Side-chain changes in a minibinder against an SCP domain-containing protein

The binder covered a surface of the target made up of the start of a helix, a set of strands and the neighbouring loops, where aromatic side chains and histidines lay among small residues with accessible backbone. The binder, 70 residues long, met it mainly with three strands and their loops. All structures and all effects on binding described here came from computational prediction, not from experiment.

Target sequence: MVRLVNDARRDHGCGPVTADPQLGAAAYSHAKDMVDHTYFSHTGLDGSSAQTRSEDAGFAGQGGWENIAAGQSDPAAVMDSWMKSPGHRANILNCDLNRLGVGYHPGKVDPAYGGGSWVQDFGTK

Starting binder sequence: MSELERVMRRLLGDDFDPDGAGEYLIPREELERDVEILELLDDPDYRVYVEPYRNPDGSEYWSIILVRIR

Structure prediction before any mutation:
């Protein structure tokens, strides 16, 4: 996932993002929560946002740029879908961001979706 | 073609996948009209969720989640 993101960023003229364990913990927790509680949203059931989840995970910089997806079976498929969505693409190609956490949890956020919940949480520090 | 598909193809062109499931983040000004939002919500082939979404830099979007049910 991080390599696919950095390939797209390089082709756009941005510097790379670095994998961040705090953003990764926030992303994984949200991916799991969506499957465990059968919902698909940037807003957690506790009212949390990507920004507050990053703060709660201990990320020292500014977080809160988030991409979510469900149903794709591999990273290349989910990247293709995000790059076809203006707001998701804008997060991936935002040259001011320099940290990324990736979360994946198997299972469904909705009975009509295929398996897999995907979260990208971006930040800068 | 349904009104949902017409609206989504205007917004996304060939990047819209009518058989896909997922979220699209669309710049908020592109769906400011109440009529277009209502047309998205009334489609018989999709369960649709629409909510506002804002990045920390103040950029505003609509989160449009489509779940194909037919």
């Amino acid at each position: 996932m991080v390599r696919l993101v950095n390939d797209a960023r390089r082709d756009h003229g941005c510097g790379p993002v670095t994998a961040d364990p705090q953003l990764g913990a926030a992303a994984y927790s949200h991916a799991k929560d969506m499957v465990d509680h059968t919902y698909f949203s940037h807003t957690g059931l506790d009212g949390s946002s990507a920004q507050t989840r990053s703060e709660d995970a201990g990320f020292a910089g500014q977080g809160g740029w988030e991409n979510i997806a469900a149903g794709q079976s591999d990273p290349a498929a989910v990247m293709d879908s995000w790059m076809k969505s203006p707001g998701h693409r804008a997060n991936i190609l935002n040259c001011d961001l320099n940290r990324l956490g990736v979360g994946y949890h198997p299972g469904k956020v909705d009975p009509a979706y295929g398996g897999g919940s995907w979260v990208q949480d971006f930040g800068t520090k | 073609m349904s009104e949902l598909e017409r609206v989504m193809r205007r917004l996304l062109g060939d990047d819209f996948d009518p058989d896909g499931a997922g979220e699209y983040l669309i710049p908020r000004e592109e769906l400011e009209r109440d009529v277009e939002i209502l047309e998205l919500l009334d489609d018989p082939d999709y369960r649709v969720y629409v909510e506002p979404y804002r990045n920390p830099d103040g950029s505003e979007y609509w989160s449009i989640i489509l779940v194909r049910i037919r």

At the outset, the binder's first strand lay against the target's Ser85 to His88, its second ran past Ser41, His42 and Trp65, and its third touched Phe40, Gly87 and Tyr113. Each trial was compared with the working design, the best one found up to that point.

Trial 1 made the change Y49R in the binder's second strand, where Tyr49 had no lasting contact with the target. The predicted effect was positive. Arg49 formed a hydrogen bond to the backbone of the target's Phe40, probably because its long, flexible side chain could bring a donor within reach. Y49R entered the working design.

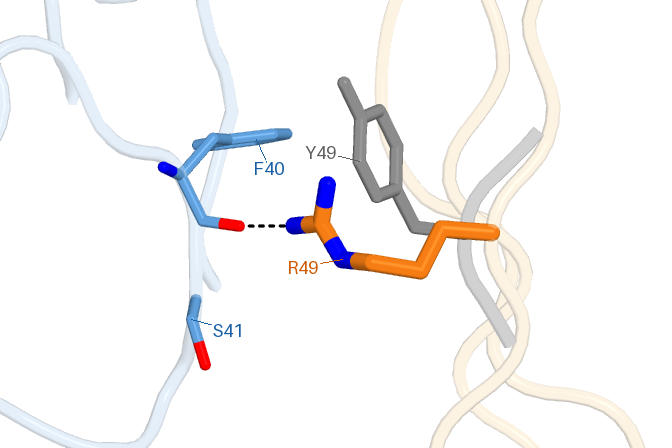
Y49R near the target's Phe40 and Ser41, with the old side chain gray, the new one orange and target residues blue. Each close-up shows one of several predicted models, with close polar atoms joined by dashes; the discussion ignores those that don't recur across predictions.

Trial 2 combined E23R+P27W in the first strand. Glu23 had rested against the target's Phe40, His42, Ile68 and His88, hydrogen-bonding to both histidines, while Pro27 grazed Pro86. The pair was predicted to impair binding and was dropped. Arg23 kept Phe40 and bonded to the backbone of Ala70 but left the histidines, and Trp27 found no regular partner. Losing the histidine bonds was a plausible cause, although the changes were not separated.

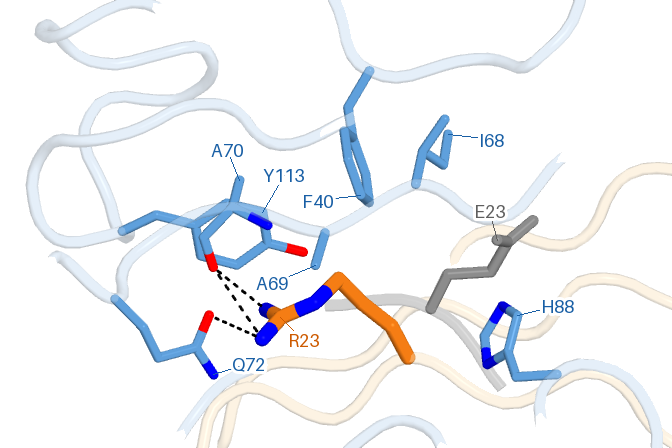
E23R with the target's Phe40, Ile68, Ala70 and His88.

Trial 3 introduced L66H in the third strand, where Leu66 only brushed the target's Tyr113. This was predicted to boost binding, and the change was kept. His66 touched Tyr113 just as lightly, while the binder's Tyr24 now settled against the target's Ser85. Any benefit may have been indirect, since the contacts of His66 did not explain it.

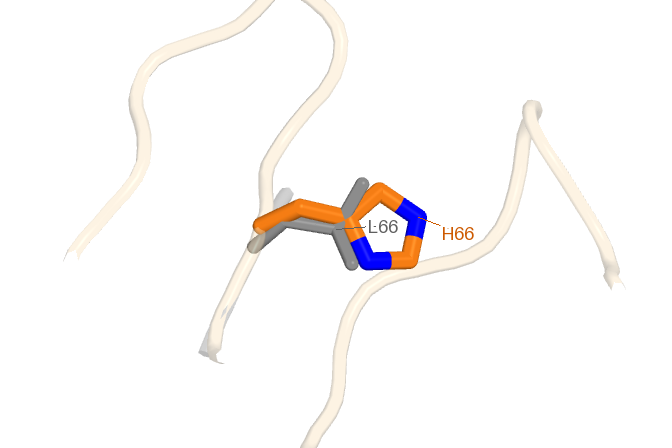
L66H, with no target residue close enough to be drawn.

In trial 4, E23S+Y53F replaced the histidine-bound Glu23 and the second strand's Tyr53, which lay on the target's His42 and bonded to the backbone of Glu66. The predicted effect was negative, so neither was retained. Ser23 touched only Phe40, and Phe53, lacking the hydroxyl, kept His42 but lost the backbone bond. A bond from the binder's Asp57 to the target's Trp65 also disappeared. Either change could have done the harm, as both removed polar contacts.

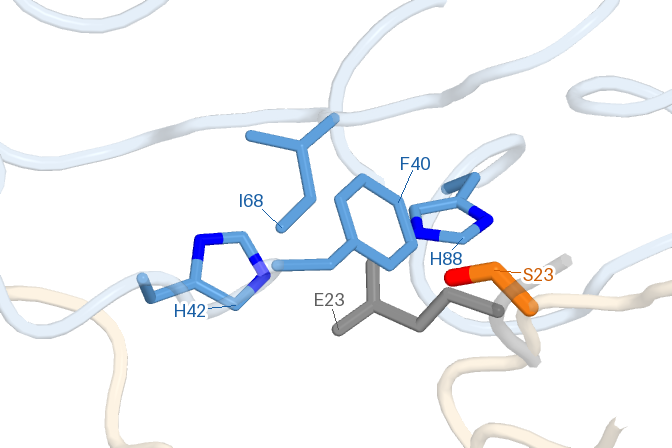
E23S with the target's Phe40, His42, Ile68 and His88.

Trial 5 tested L12E in the binder's first helix, where Leu12 leaned on the target's Pro86. The change was predicted to diminish binding sharply and was discarded. Glu12 lay against the target's Lys84 instead, with no salt bridge, and the binder's Asp57 lost its bond to Trp65. A carboxylate was probably a poor substitute for leucine beside the nonpolar proline ring.

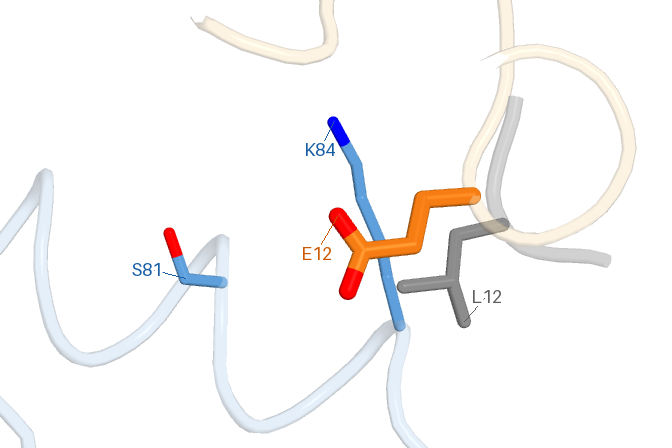
L12E near the target's Ser81 and Lys84, with the old binder laid onto the new pose.

Trial 6 paired L25E+R47K. Leu25, in the first strand, lay over the target's Gly87 and His88 and bonded through its backbone to Ser85 and Gly87; Arg47, in the second, formed a salt bridge with Asp110. The predicted effect was strongly negative, and the working design stood. All those contacts survived, and Glu25 added bonds to His42 and His88. However, the binder's Glu23 no longer packed against His42, Pro27 left Pro86, and Asn55 lost its bond to Asn91. The adjacent glutamates may have competed for the histidines, though a cost from Lys47 could not be excluded.

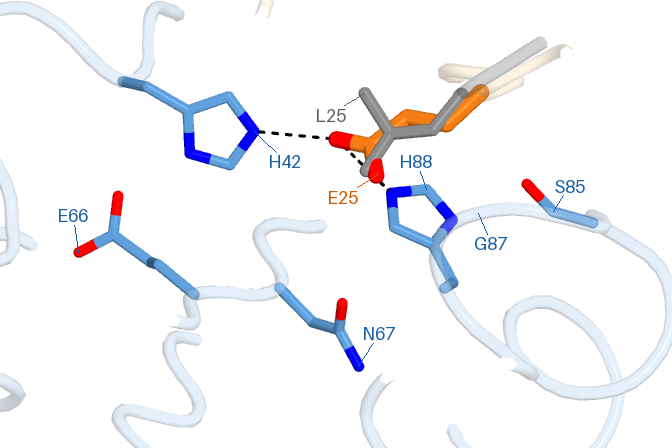
L25E with the target's His42, Ser85, Gly87 and His88.

Trial 7 applied N55D+D57N at the end of the second strand and in the following loop. Asn55 had rested on the target's Trp65 and bonded to Asn91, and Asp57 had bonded to Trp65. Together they were predicted to improve binding, and both were carried forward. Asp55 stayed on Trp65 without the Asn91 bond, while Asn57 packed against Trp65 and bonded to it and to Asn94. The binder's Tyr53 also gained a bond to the backbone of Gly64. An amide, able to both donate and accept, may have suited position 57, but neither change was tested alone.

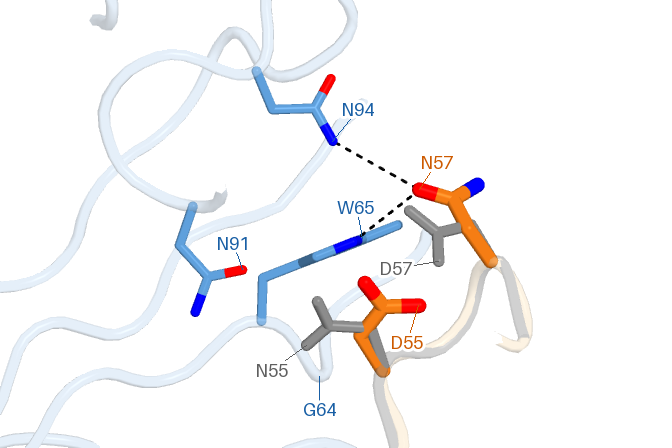
N55D+D57N with the target's Gly64, Trp65, Asn91 and Asn94.

Trial 8 placed A21W in the loop before the first strand, where Ala21 touched the target's Tyr113. It was predicted to impair binding and was left out. Trp21 reached Ala70 and Gly71 as well as Tyr113, but the binder's Asn57 lost its bonds to Trp65 and Asn94. The bulky ring may have shifted the binder, trading distant bonds for local packing.

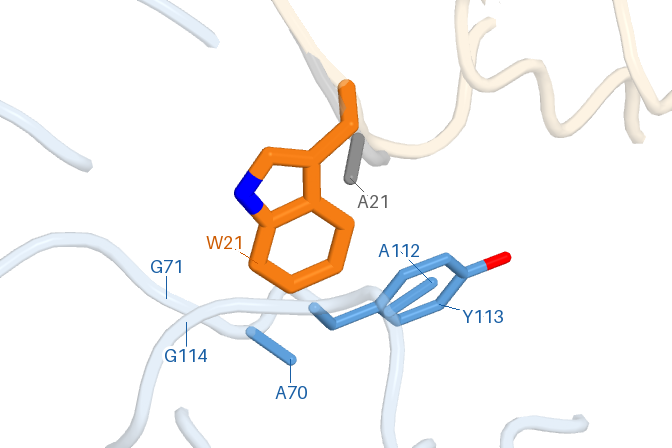
A21W with the target's Ala70, Gly71 and Tyr113.

Trial 9 made Y61D in the third strand, where Tyr61 lay against the target's Gly87. The predicted effect was severely negative, and Tyr61 stayed. The variant could not be placed reliably on the target, so its contacts were unknown. Glycine leaves a flat patch of backbone exposed, which an aromatic ring could presumably cover better than a short, charged side chain.

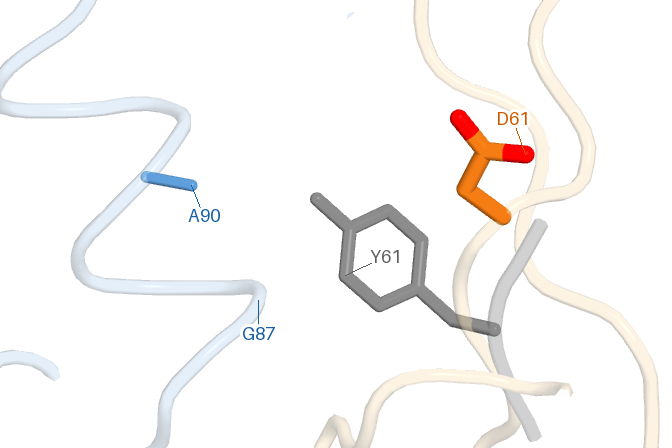
Y61D near the target's Gly87 and Ala90, with the variant laid onto the earlier design's pose.

In trial 10, E23K reversed the charge of the residue bonded to the target's His42 and His88. This was predicted to diminish binding greatly and was rejected. No dependable arrangement of the complex emerged. As a lone change, it showed that the predictions depended on position 23, probably because lysine cannot accept hydrogen bonds from the histidines as glutamate can.

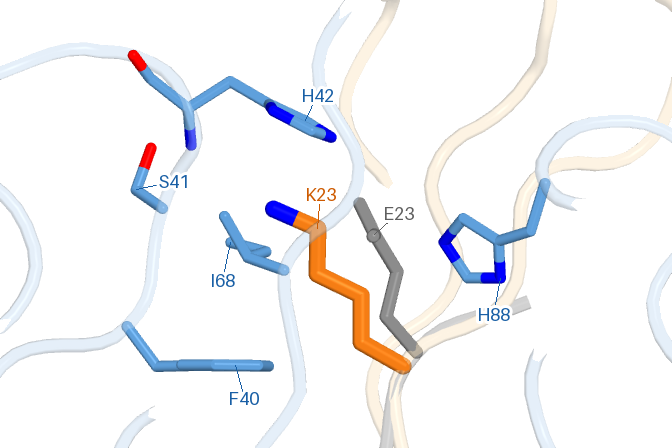
E23K with the target's Phe40, His42, Ile68 and His88.

Trial 11 tried Y61T, again replacing the ring that covered the target's Gly87. It was predicted to impair binding heavily, and the working design was unchanged. The binder's placement was once more uncertain. Because neutral threonine fared badly too, loss of the large ring explained the results at this position better than charge alone.

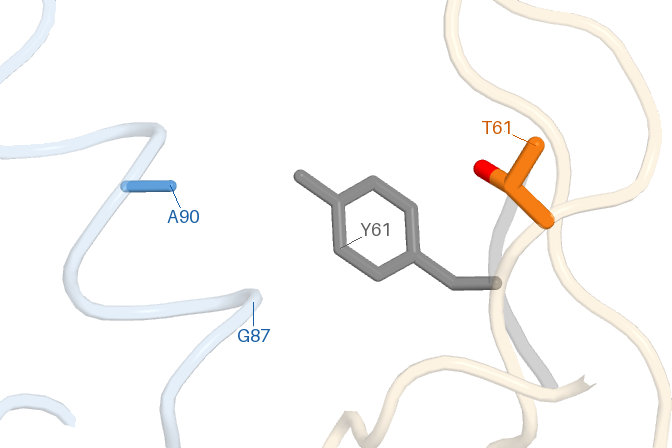
Y61T near the target's Gly87 and Ala90.

Trial 12 joined E23I+R47E, altering the binder's partners for the target's histidines and for Asp110. The pair had a large negative predicted effect and was set aside. Ile23 touched Phe40 and Ala69, and Glu47 held no persistent contact. The binder's Glu51 gained contacts with Ser41 and His42, and Ile65 with Tyr113, but Asn57 lost its hydrogen bonds. Isoleucine could not bond to the histidines and Glu47 was probably repelled by Asp110; their separate costs were unknown.

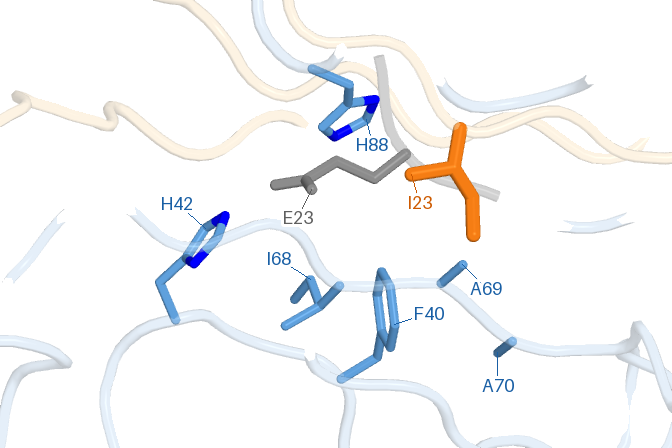
E23I with the target's Phe40, His42, Ala69 and His88.

Trial 13 introduced P56F in the loop after the second strand, where Pro56 fitted against the target's Gln62, Gly64 and Trp65. The change was predicted to diminish binding substantially and was not adopted. Phe56 reached the target's Gln51 and kept Gln62 and Trp65, but left Gly64. The binder's Tyr53 lost its Gly64 bond, and Asn57 its bonds to Trp65 and Asn94. Compact, rigid proline had likely held the loop close to the target.

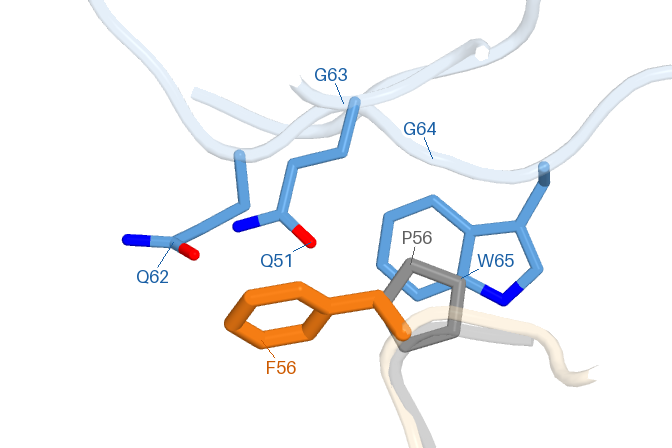
P56F with the target's Gln51, Gln62, Gly64 and Trp65.

Trial 14 combined L25S+D55L, replacing the leucine over the target's Gly87 and His88 and the aspartate on Trp65. The predicted effect was markedly negative, and both were dropped. Ser25 kept the backbone bonds and packing partners, and Leu55 still touched Trp65, but the binder's Asn57 came away from Trp65 and Asn94. Serine may have covered less surface, or Leu55 may have disturbed the loop; the trial could not distinguish these.

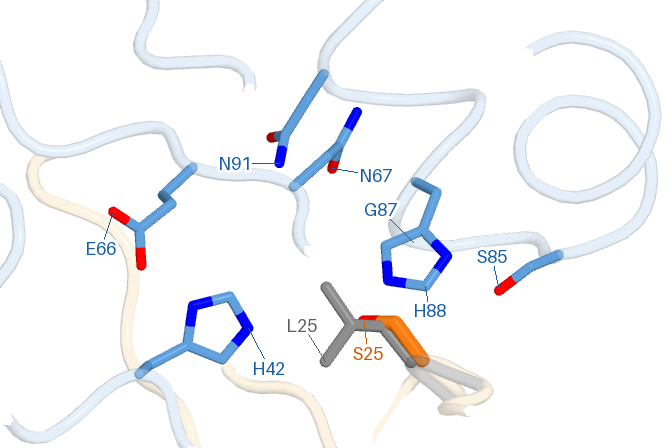
L25S with the target's Ser85, Gly87 and His88.

Trial 15 tested I65W in the third strand, where Ile65 sat against the target's Phe40. It was predicted to impair binding considerably, so isoleucine remained. The tryptophan kept Phe40 and extended to Val109 and Asp110, and the binder's Arg47 packed against Asp110, yet Asn57 lost its hydrogen bonds. As in trial 8, added bulk may have displaced the binder.

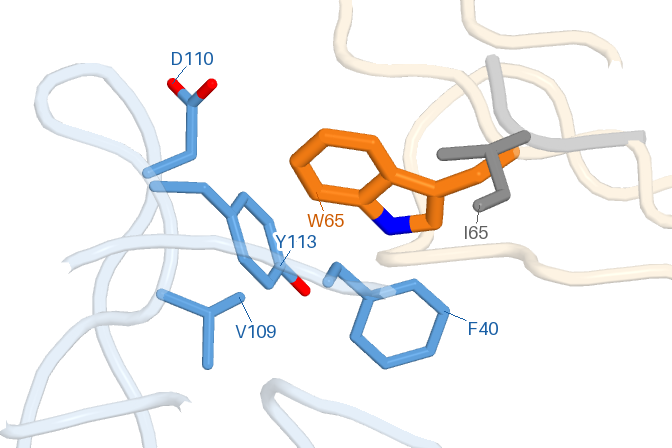
I65W with the target's Phe40, Val109 and Asp110.

Trial 16 made I26F+I65V, where the first strand's Ile26 touched the target's Pro86 and Ile65 touched Phe40. The pair was predicted to diminish binding steeply and was not kept. Both new residues retained those partners, but the binder's Leu12 left Pro86 and Asn57 lost its hydrogen bonds. Phe26 may have crowded Leu12, or valine may have filled its site less well.

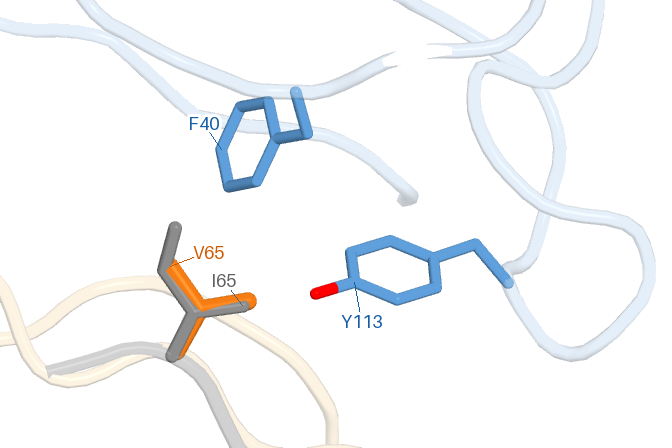
I65V with the target's Phe40 and Tyr113.

The best design overall came from trial 7 and carried Y49R+N55D+D57N+L66H. It was predicted to bind far better than the starting design, with a confidently modelled interface.

Final binder sequence: MSELERVMRRLLGDDFDPDGAGEYLIPREELERDVEILELLDDPDYRVRVEPYRDPNGSEYWSIIHVRIR

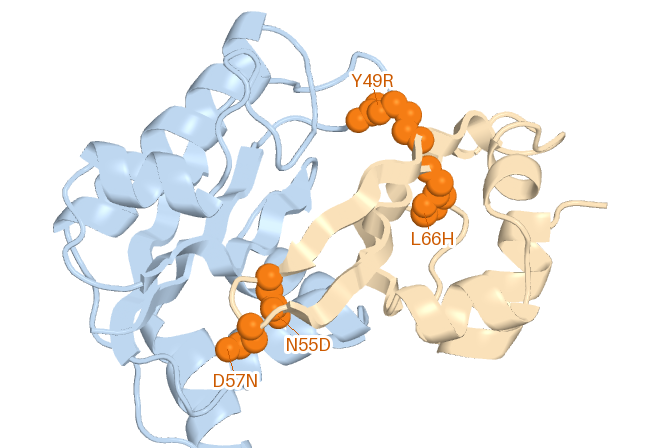
The whole final complex, with the target pale blue, the binder pale orange and side chains that differ from the start as orange spheres.

The predictions favored a binder with glutamate at position 23 facing the target's His42 and His88, an aromatic ring at 61 over Gly87, nonpolar leucine at 12 on Pro86, and proline at 56 against Gly64 and Trp65. They also favored arginine at 49 for the backbone of Phe40, medium-sized isoleucine at 65 for its ring, and histidine at 66 for unclear reasons. Evidence from paired changes supported Asp55 with Asn57 beside the target's Trp65 and Asn94 and, less directly, keeping leucine at 25, tyrosine at 53 and a positive charge at 47 opposite Asp110.

The changes to avoid, by the same predictions, were replacing Glu23, shrinking Tyr61, putting an acid at 12 and placing bulky rings at 21, 56 or 65. Extra local contacts did not ensure better predicted binding, and often came with the loss of the hydrogen bonds made by the binder's Asn57.